# A minibinder along the edge of an acyl-CoA thioesterase

Our target was an acyl-CoA thioesterase from Spirochaetota, or possibly one domain of it: MYTYPIVVQFEDIDSYGIIHHPKVLYYMERARVNFFNDNGISIKTEKNGLVLRNINIQLKSQILMFDTLILELTTKHIDTYRFTFHYEIKRSGKLMTVSETEMVIINLETKKLIPIPEHILKVLKQIQSDAQ

We started from this 69-residue minibinder: SIEFTVRLGGARIDVRASRDGDGTIRISASVFDDDDDDDDFDDADADAVSYLLKYLIERAIVLMERLYN

Predicted structure:
Amino acid sequence: MYTYPIVVQFEDIDSYGIIHHPKVLYYMERARVNFFNDNGISIKTEKNGLVLRNINIQLKSQILMFDTLILELTTKHIDTYRFTFHYEIKRSGKLMTVSETEMVIINLETKKLIPIPEHILKVLKQIQSDAQ
Amino acid sequence: SIEFTVRLGGARIDVRASRDGDGTIRISASVFDDDDDDDDFDDADADAVSYLLKYLIERAIVLMERLYN
């Protein structure tokens, strides 16, 4: 499991005086980018790109300005060509958001899916949860 | 609950959004390649499809919040 701390900022909330939802997609992206960076992995290169194919989100409780959050990142499913990130965003242990993103890697020149490179597979397996 | 589909090039994006009785907002979006062989990732740029997917999810969240205020 990889953990990523978040403090919700004013600019994360739309300011038109109506109820706004935090930009949880930005927190998820920062978490996965920092996970790869902490492991010395550059996913986006001049040849390869990381692409989302599927996303699901459950917004269970509203996240408010200045909340202090922990995002827990795991890998739930790894195939030859795709993997799924699982995200849980918690405030003091309370589950606020649950999400999954199905990710693929493409060759930017050919636009075709490539098999997940071994050095990336190794890192994804380090945070893999096969638990129920 | 809402469901809608957006096409960009050869890609189709299906979005579903709903709100449970307990207030949980559920959103999902999927990218499908209709009638493509195995040549490439459709005519649409992969970055453009990813951007559109994220944009549609954010707009769906806003819509669900406004519908149930």

Let's begin with the site. The binder's third strand paired, backbone to backbone, with the target strand running from R53 to L59. Beside it, the binder's helix lay against the target's H21, L25 and I55. All the structures and binding effects here were computed, and none was measured.

Each round edited the working design, meaning the best so far, and only a predicted improvement replaced it.

## The paired strand and the helix beside it

We began with G23I, at a strand glycine that just grazed the target's L59. Against the target, this was predicted to make for a far worse binder. No reliable pose emerged, so we had no contacts to inspect. Perhaps the strand's start needed glycine's flexibility or small size.

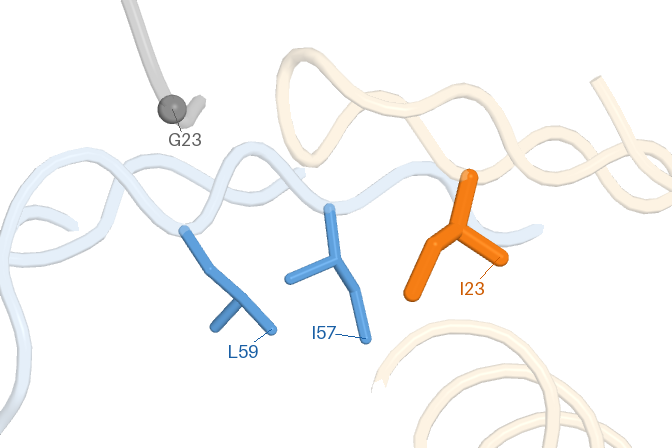
G23I laid onto the earlier pose near the target's I57 and L59, with the old side chain gray, the new one orange and target residues blue. These views use one predicted model apiece and draw its polar contacts as dashes; the discussion ignores those that don't recur across predictions.

Next came I27V, where isoleucine made a backbone hydrogen bond with the target's I57. For binding, the edit was predicted to be beneficial, and it entered the working design. Valine kept that bond, while the binder's K54 reached the target's L52 and its F41 left the target's V51. A smaller side chain that still favors strands may have let the surfaces settle together.

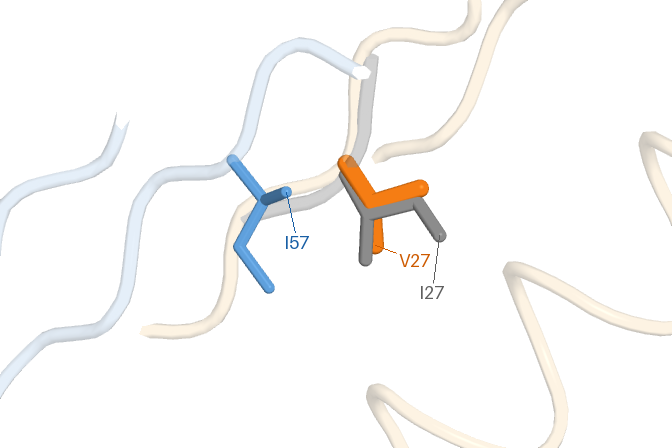
I27V beside the target's I57.

Round three combined T24F, R26I, E58D and R59H. T24 had rested on the target's K60, R26 had hydrogen-bonded to the target's Q58, and E58 had lain on the target's L25; R59 had no lasting partner. This variant was expected to bind much more loosely. F24 added contact with the target's L59, I26 lost the hydrogen bond, and D58 moved to the target's P22. Greasy side chains may have suited this polar stretch poorly, though no edit could be singled out.

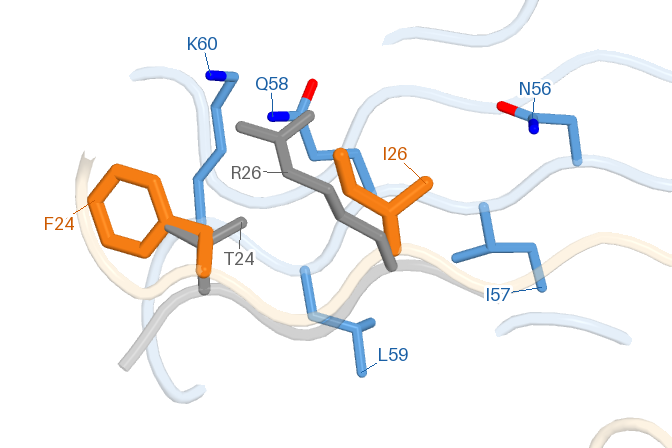
R26I and T24F along the target's N56 to K60.

Then we saw E58D alone, shortening the glutamate that lay on the target's L25. The prediction was an essentially unchanged binder. Aspartate again touched the target's P22, apparently a fair trade, so this edit alone did not explain the previous loss.

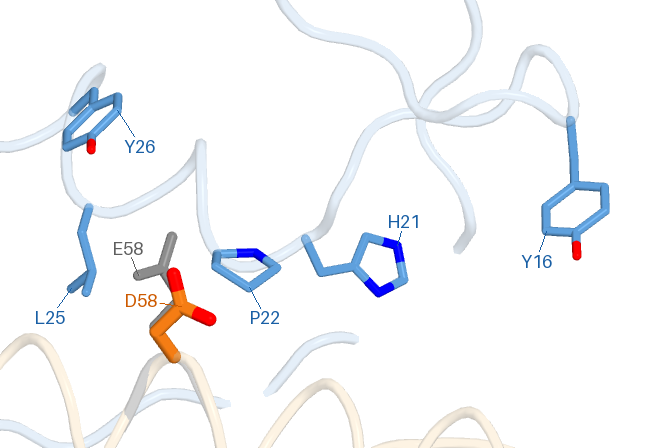
E58D near the target's P22, L25 and Y26.

Round five joined E58D to R26E, V31L and D39Y. R26 had bonded to the target's Q58 close to the like-charged K60, V31 had paired with the target's R53, and D39 had brushed the target's L113. The set was computed to be neutral for binding. E26 hydrogen-bonded to the target's N56, L31 kept the pairing, and Y39 only skimmed the target's R53. Removing the charge repulsion brought no net gain in this company.

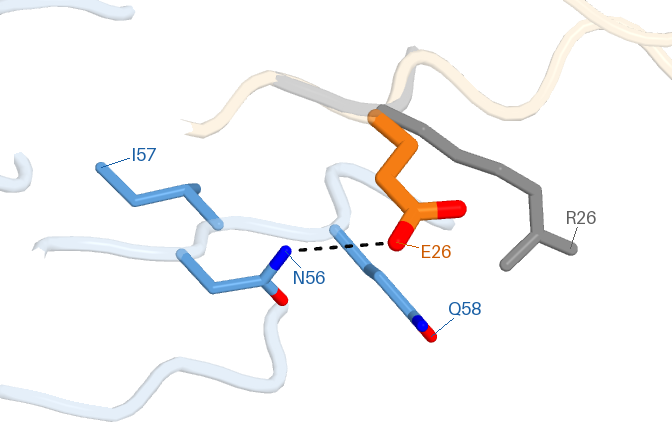
R26E opposite the target's N56, I57 and Q58.

S30T changed a serine that hydrogen-bonded to the target's N54. With threonine, the binder was predicted to bind as before. The bond survived, presumably because both residues offer a hydroxyl.

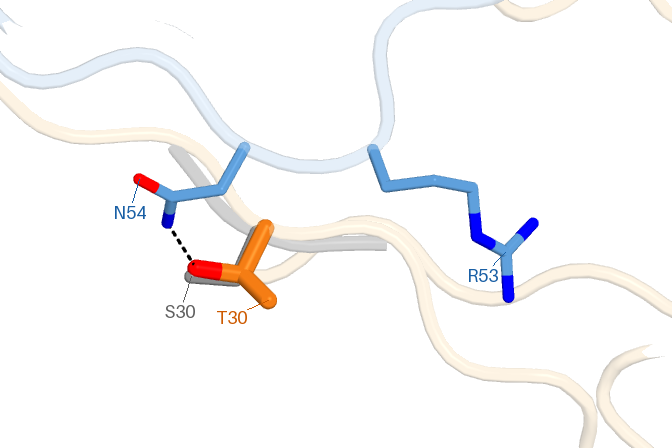
S30T beside the target's R53 and N54.

Round seven brought A29S, R59F, V62Y and E65I. A29 had paired with the target's I55 and E65 had leaned on the target's H21, while R59 and V62 had no regular contact. Together they made for a worse binder in the prediction. The first two contacts persisted, neither aromatic found a partner, and the binder's I61 left the target's P22. A hydroxyl beside the target's hydrophobic I55 may have been costly, but the cause remained open.

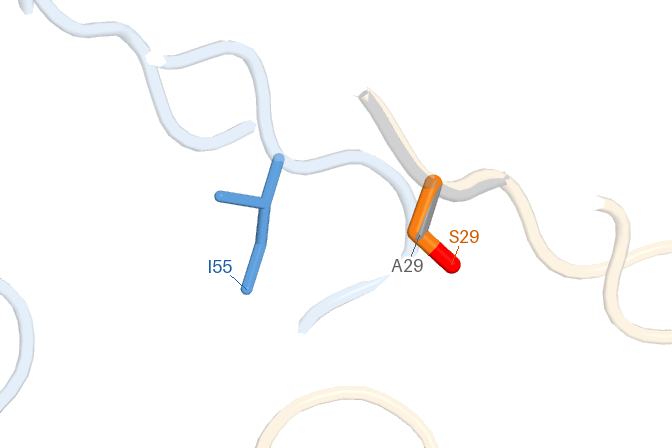
A29S opposite the target's I55.

Then came I25F, R26E, D47N and L53I. On the target, I25 had paired with and packed against L59, R26 had bonded to Q58, and L53 had touched I55; D47 had no steady partner. The combination was predicted to be severely detrimental. F25 kept its contacts, E26 switched to the target's N56, and I53 shifted to the target's L52. Since R26E had been tolerated in another set, suspicion fell on the reshaped hydrophobic side chains.

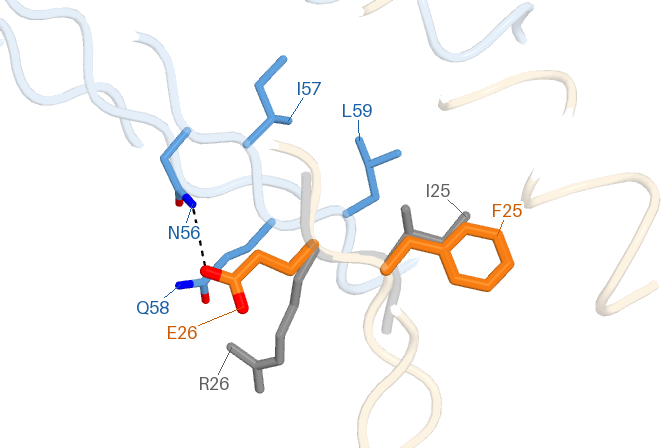
I25F and R26E along the target's N56 to L59.

E65A trimmed the helix glutamate resting on the target's H21. The variant was expected to hold the target about as before. Alanine still touched that histidine, suggesting that the acid was dispensable. Elsewhere, the binder's D39 gained a salt bridge to the target's K112, without evident benefit.

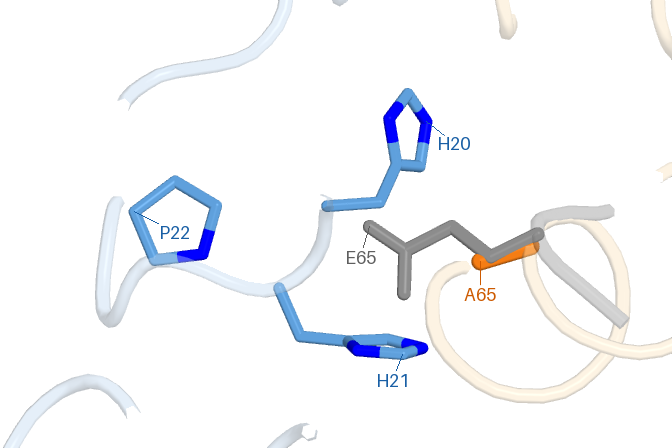
E65A near the target's H20, H21 and P22.

I25P replaced the isoleucine that paired with and covered the target's L59. This was predicted to make for a worse binder. Proline retained contact and a backbone bond, but the binder's I61 lost the target's L59, and its R26 swung from the target's Q58 to N56. Proline fits strands poorly and probably disturbed the packing around that leucine.

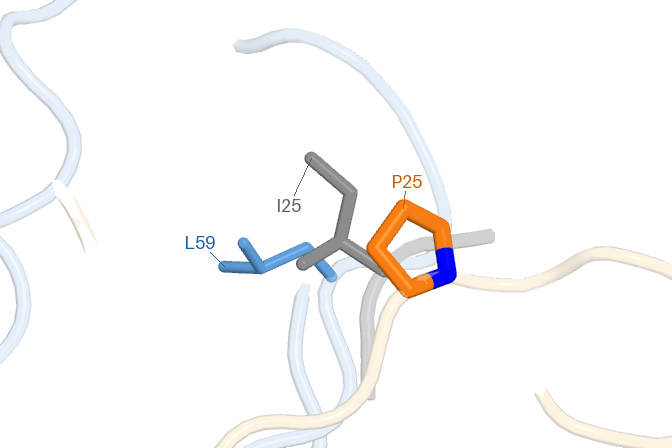
I25P against the target's L59.

Round eleven combined S30N, D45R, L53A and E65D. On the target, S30 had bonded to N54, L53 had touched I55 and E65 had touched H21; D45 had no lasting contact. The modelled effect on binding was detrimental. N30 kept its bond and D65 bonded to the histidine, but A53 no longer reached the target. Lost hydrophobic cover was a plausible cause.

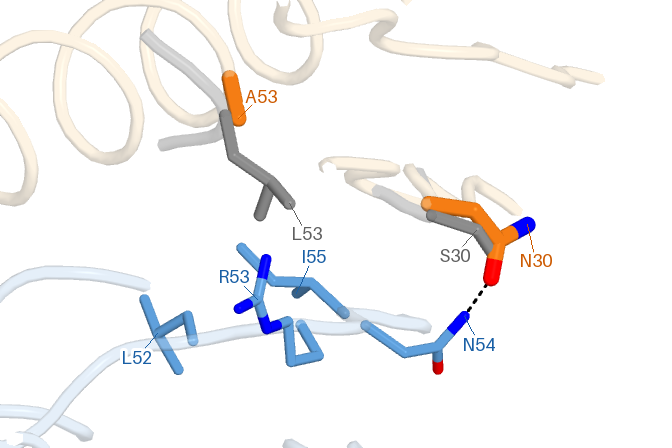
L53A and S30N along the target's L52 to I55.

Now we saw I25F by itself, again replacing the isoleucine on the target's L59. The binder was predicted to bind more loosely. Phenylalanine kept the pairing and packing, yet the binder's I61 lost that leucine, just as with proline. Isoleucine's shape seemed to let strand and helix share it.

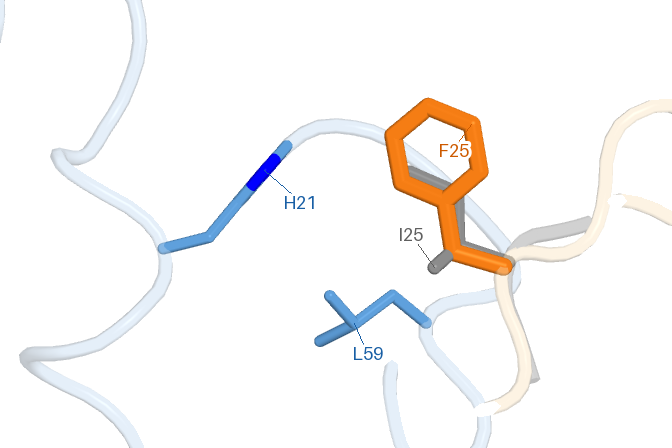
I25F near the target's H21 and L59.

Next were R26S, S28I, L53D and R66K. On the target, R26 had engaged Q58, S28 had touched N56 and L53 had touched I55; R66 had no steady partner. The computed result was a worse binder. I28 stayed on the target's N56, but S26 made only glancing contact and D53 lost its hold. The pose shifted, bringing the binder's A48 and V49 to the target's K111. An acid probably suited the hydrophobic patch badly, though it was not tested alone.

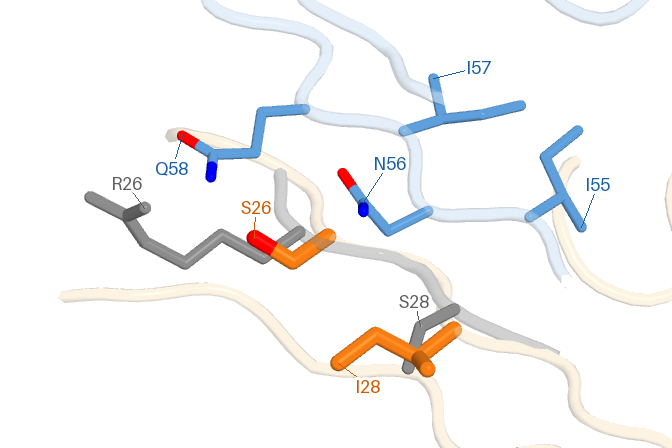
R26S and S28I along the target's I55 to Q58.

## The helix face and its neighbors

Round fourteen tried V27I, D33E, D40E and E58L. On the target, V27 had paired with I57, D33 had formed a salt bridge with R53, D40 had grazed K112, and E58 had lain on L25. For binding, the set was predicted to be detrimental. The pairing and salt bridge held, E40 settled on the target's K112, and L58 covered the target's P22 and L25. Undoing the earlier valine edit may have outweighed this extra packing.

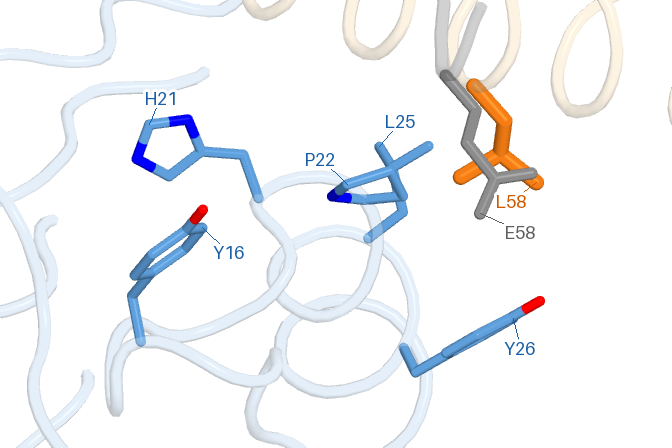
E58L near the target's P22, L25 and Y26.

Then came S28N, S30T, A46P and K54Y. On the target, S28 had touched N56, S30 had bonded to N54, A46 had brushed V51 and I106, and K54 had rested on L52. The variant was expected to bind more tightly, and all four edits joined the working design. N28 and T30 both hydrogen-bonded to the target's N54, and P46 nestled against the target's I106 and K111. Y54 covered the target's L52 and I55 and hydrogen-bonded to its R32. Tyrosine plausibly suited a greasy surface bordered by arginine, which could repel lysine, but the credit belonged to the set.

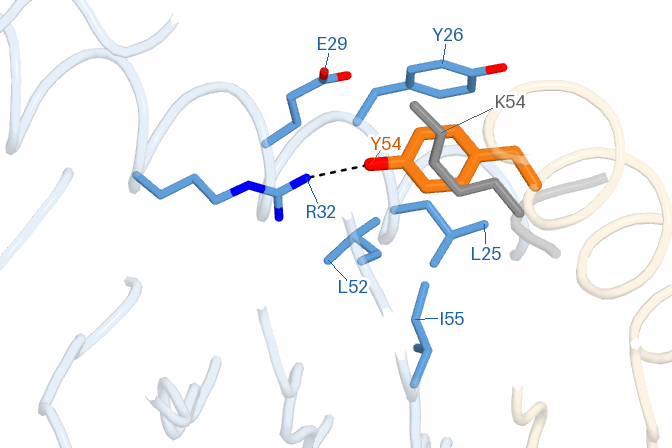
K54Y among the target's L25, R32, L52 and I55.

Round sixteen combined T24N, L53Y, Y54L and V62I. On the target, T24 had touched K60, L53 and Y54 had shared L52 and I55, Y54 had bonded to R32, and V62 had skimmed H20 and P22. The prediction was a far worse binder. N24 added the target's L59, and I62 remained peripheral. Y53 hydrogen-bonded to the target's backbone from L52 to N54, while L54 moved to the target's L25 and lost the arginine bond. A tyrosine one position earlier was apparently no substitute, with the caveat that other edits came along.

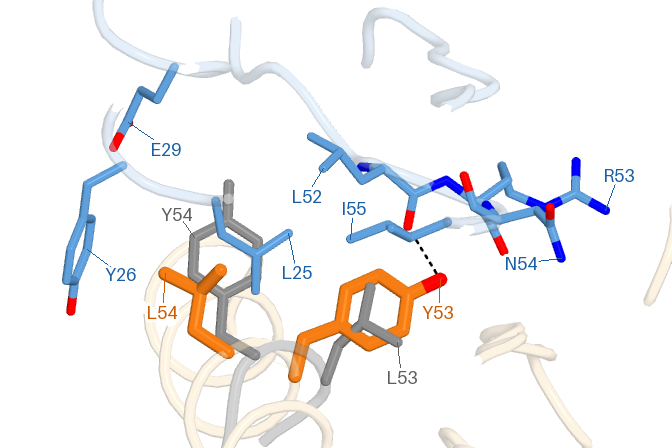
Y54L and L53Y near the target's L25, L52 and I55.

## Loop, strand and helix contacts

D39S altered a loop aspartate that now lay against the target's L113. It was predicted to be neutral for binding. Serine made no lasting contact, so that touch had probably contributed little.

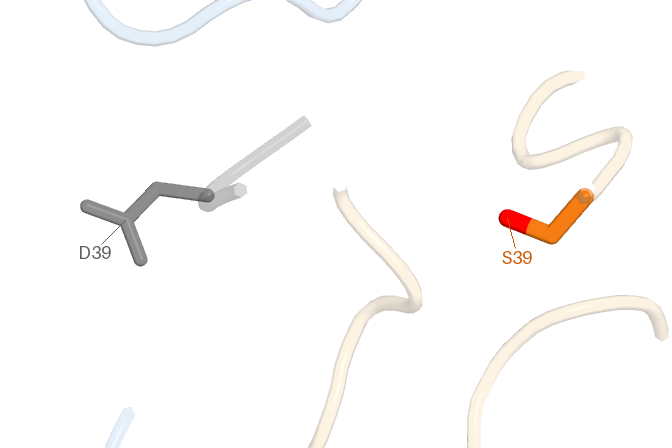
D39S with the old binder laid onto the new pose and no target residue close enough to draw.

T30S restored serine where threonine hydrogen-bonded to the target's N54. The binder was expected to bind as before. Serine kept the bond, suggesting that the gain in round fifteen had come from the other edits.

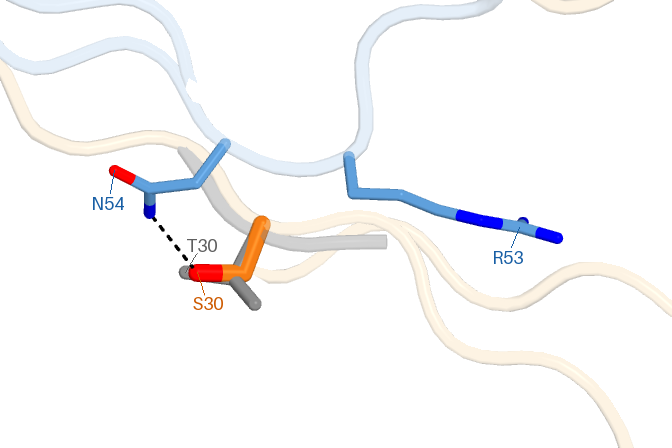
T30S beside the target's R53 and N54.

I57V shortened the binder's helix isoleucine, which sat on the target's L25 and I55. This was predicted to make for a better binder and became the working design. Valine kept both contacts, and the binder's V27 now packed against the target's I57. A little less bulk may have let the strand draw closer.

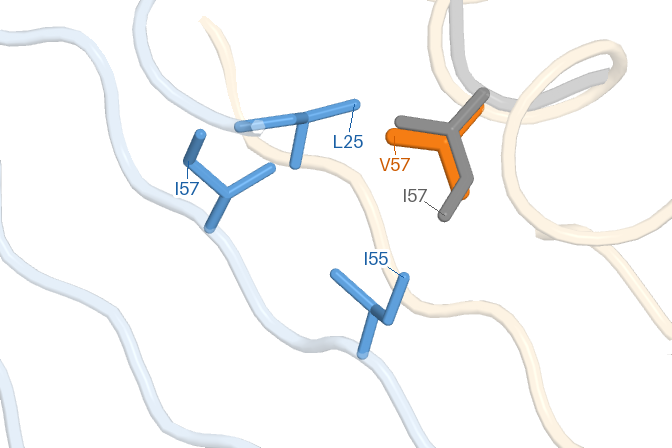
I57V among the target's L25, I55 and I57.

## What this target wants

That design was the best overall. It carried I27V, S28N, S30T, A46P, K54Y and I57V, and was predicted to bind far better than the start, with a confidently modelled interface.

Here is its sequence: SIEFTVRLGGARIDVRASRDGDGTIRVNATVFDDDDDDDDFDDADPDAVSYLLYYLVERAIVLMERLYN

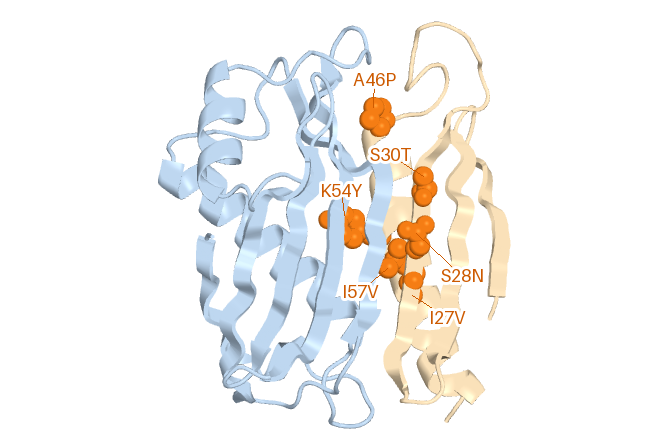
The final complex, with the target pale blue, the binder pale orange and side chains that differ from the start as orange spheres.

So what did the predictions favor? The foundation was a strand whose I25, V27, A29 and V31 paired with the target's L59, I57, I55 and R53. Isoleucine was preferred at binder position 25, and valine over isoleucine at 27 and 57. The intervening strand positions carried polar side chains: R26 for the target's Q58, N28 for its N54 and N56, and serine or threonine at 30 for its N54.

On the helix, the favored design placed L53 and V57 over the target's hydrophobic L52, I55 and L25, with Y54 also reaching the target's R32 and I61 covering its P22 and L59. The binder's F41 and P46 met the target's I106. Binder positions 39, 58 and 65 tolerated the smaller side chains tried there alone.

The predictions argued against isoleucine in place of the binder's G23, and against proline or phenylalanine at 25. Every variant that replaced its L53 also fared worse, though always alongside other edits. Overall, they favored compact hydrophobic side chains that fit closely, with polar partners at the edges.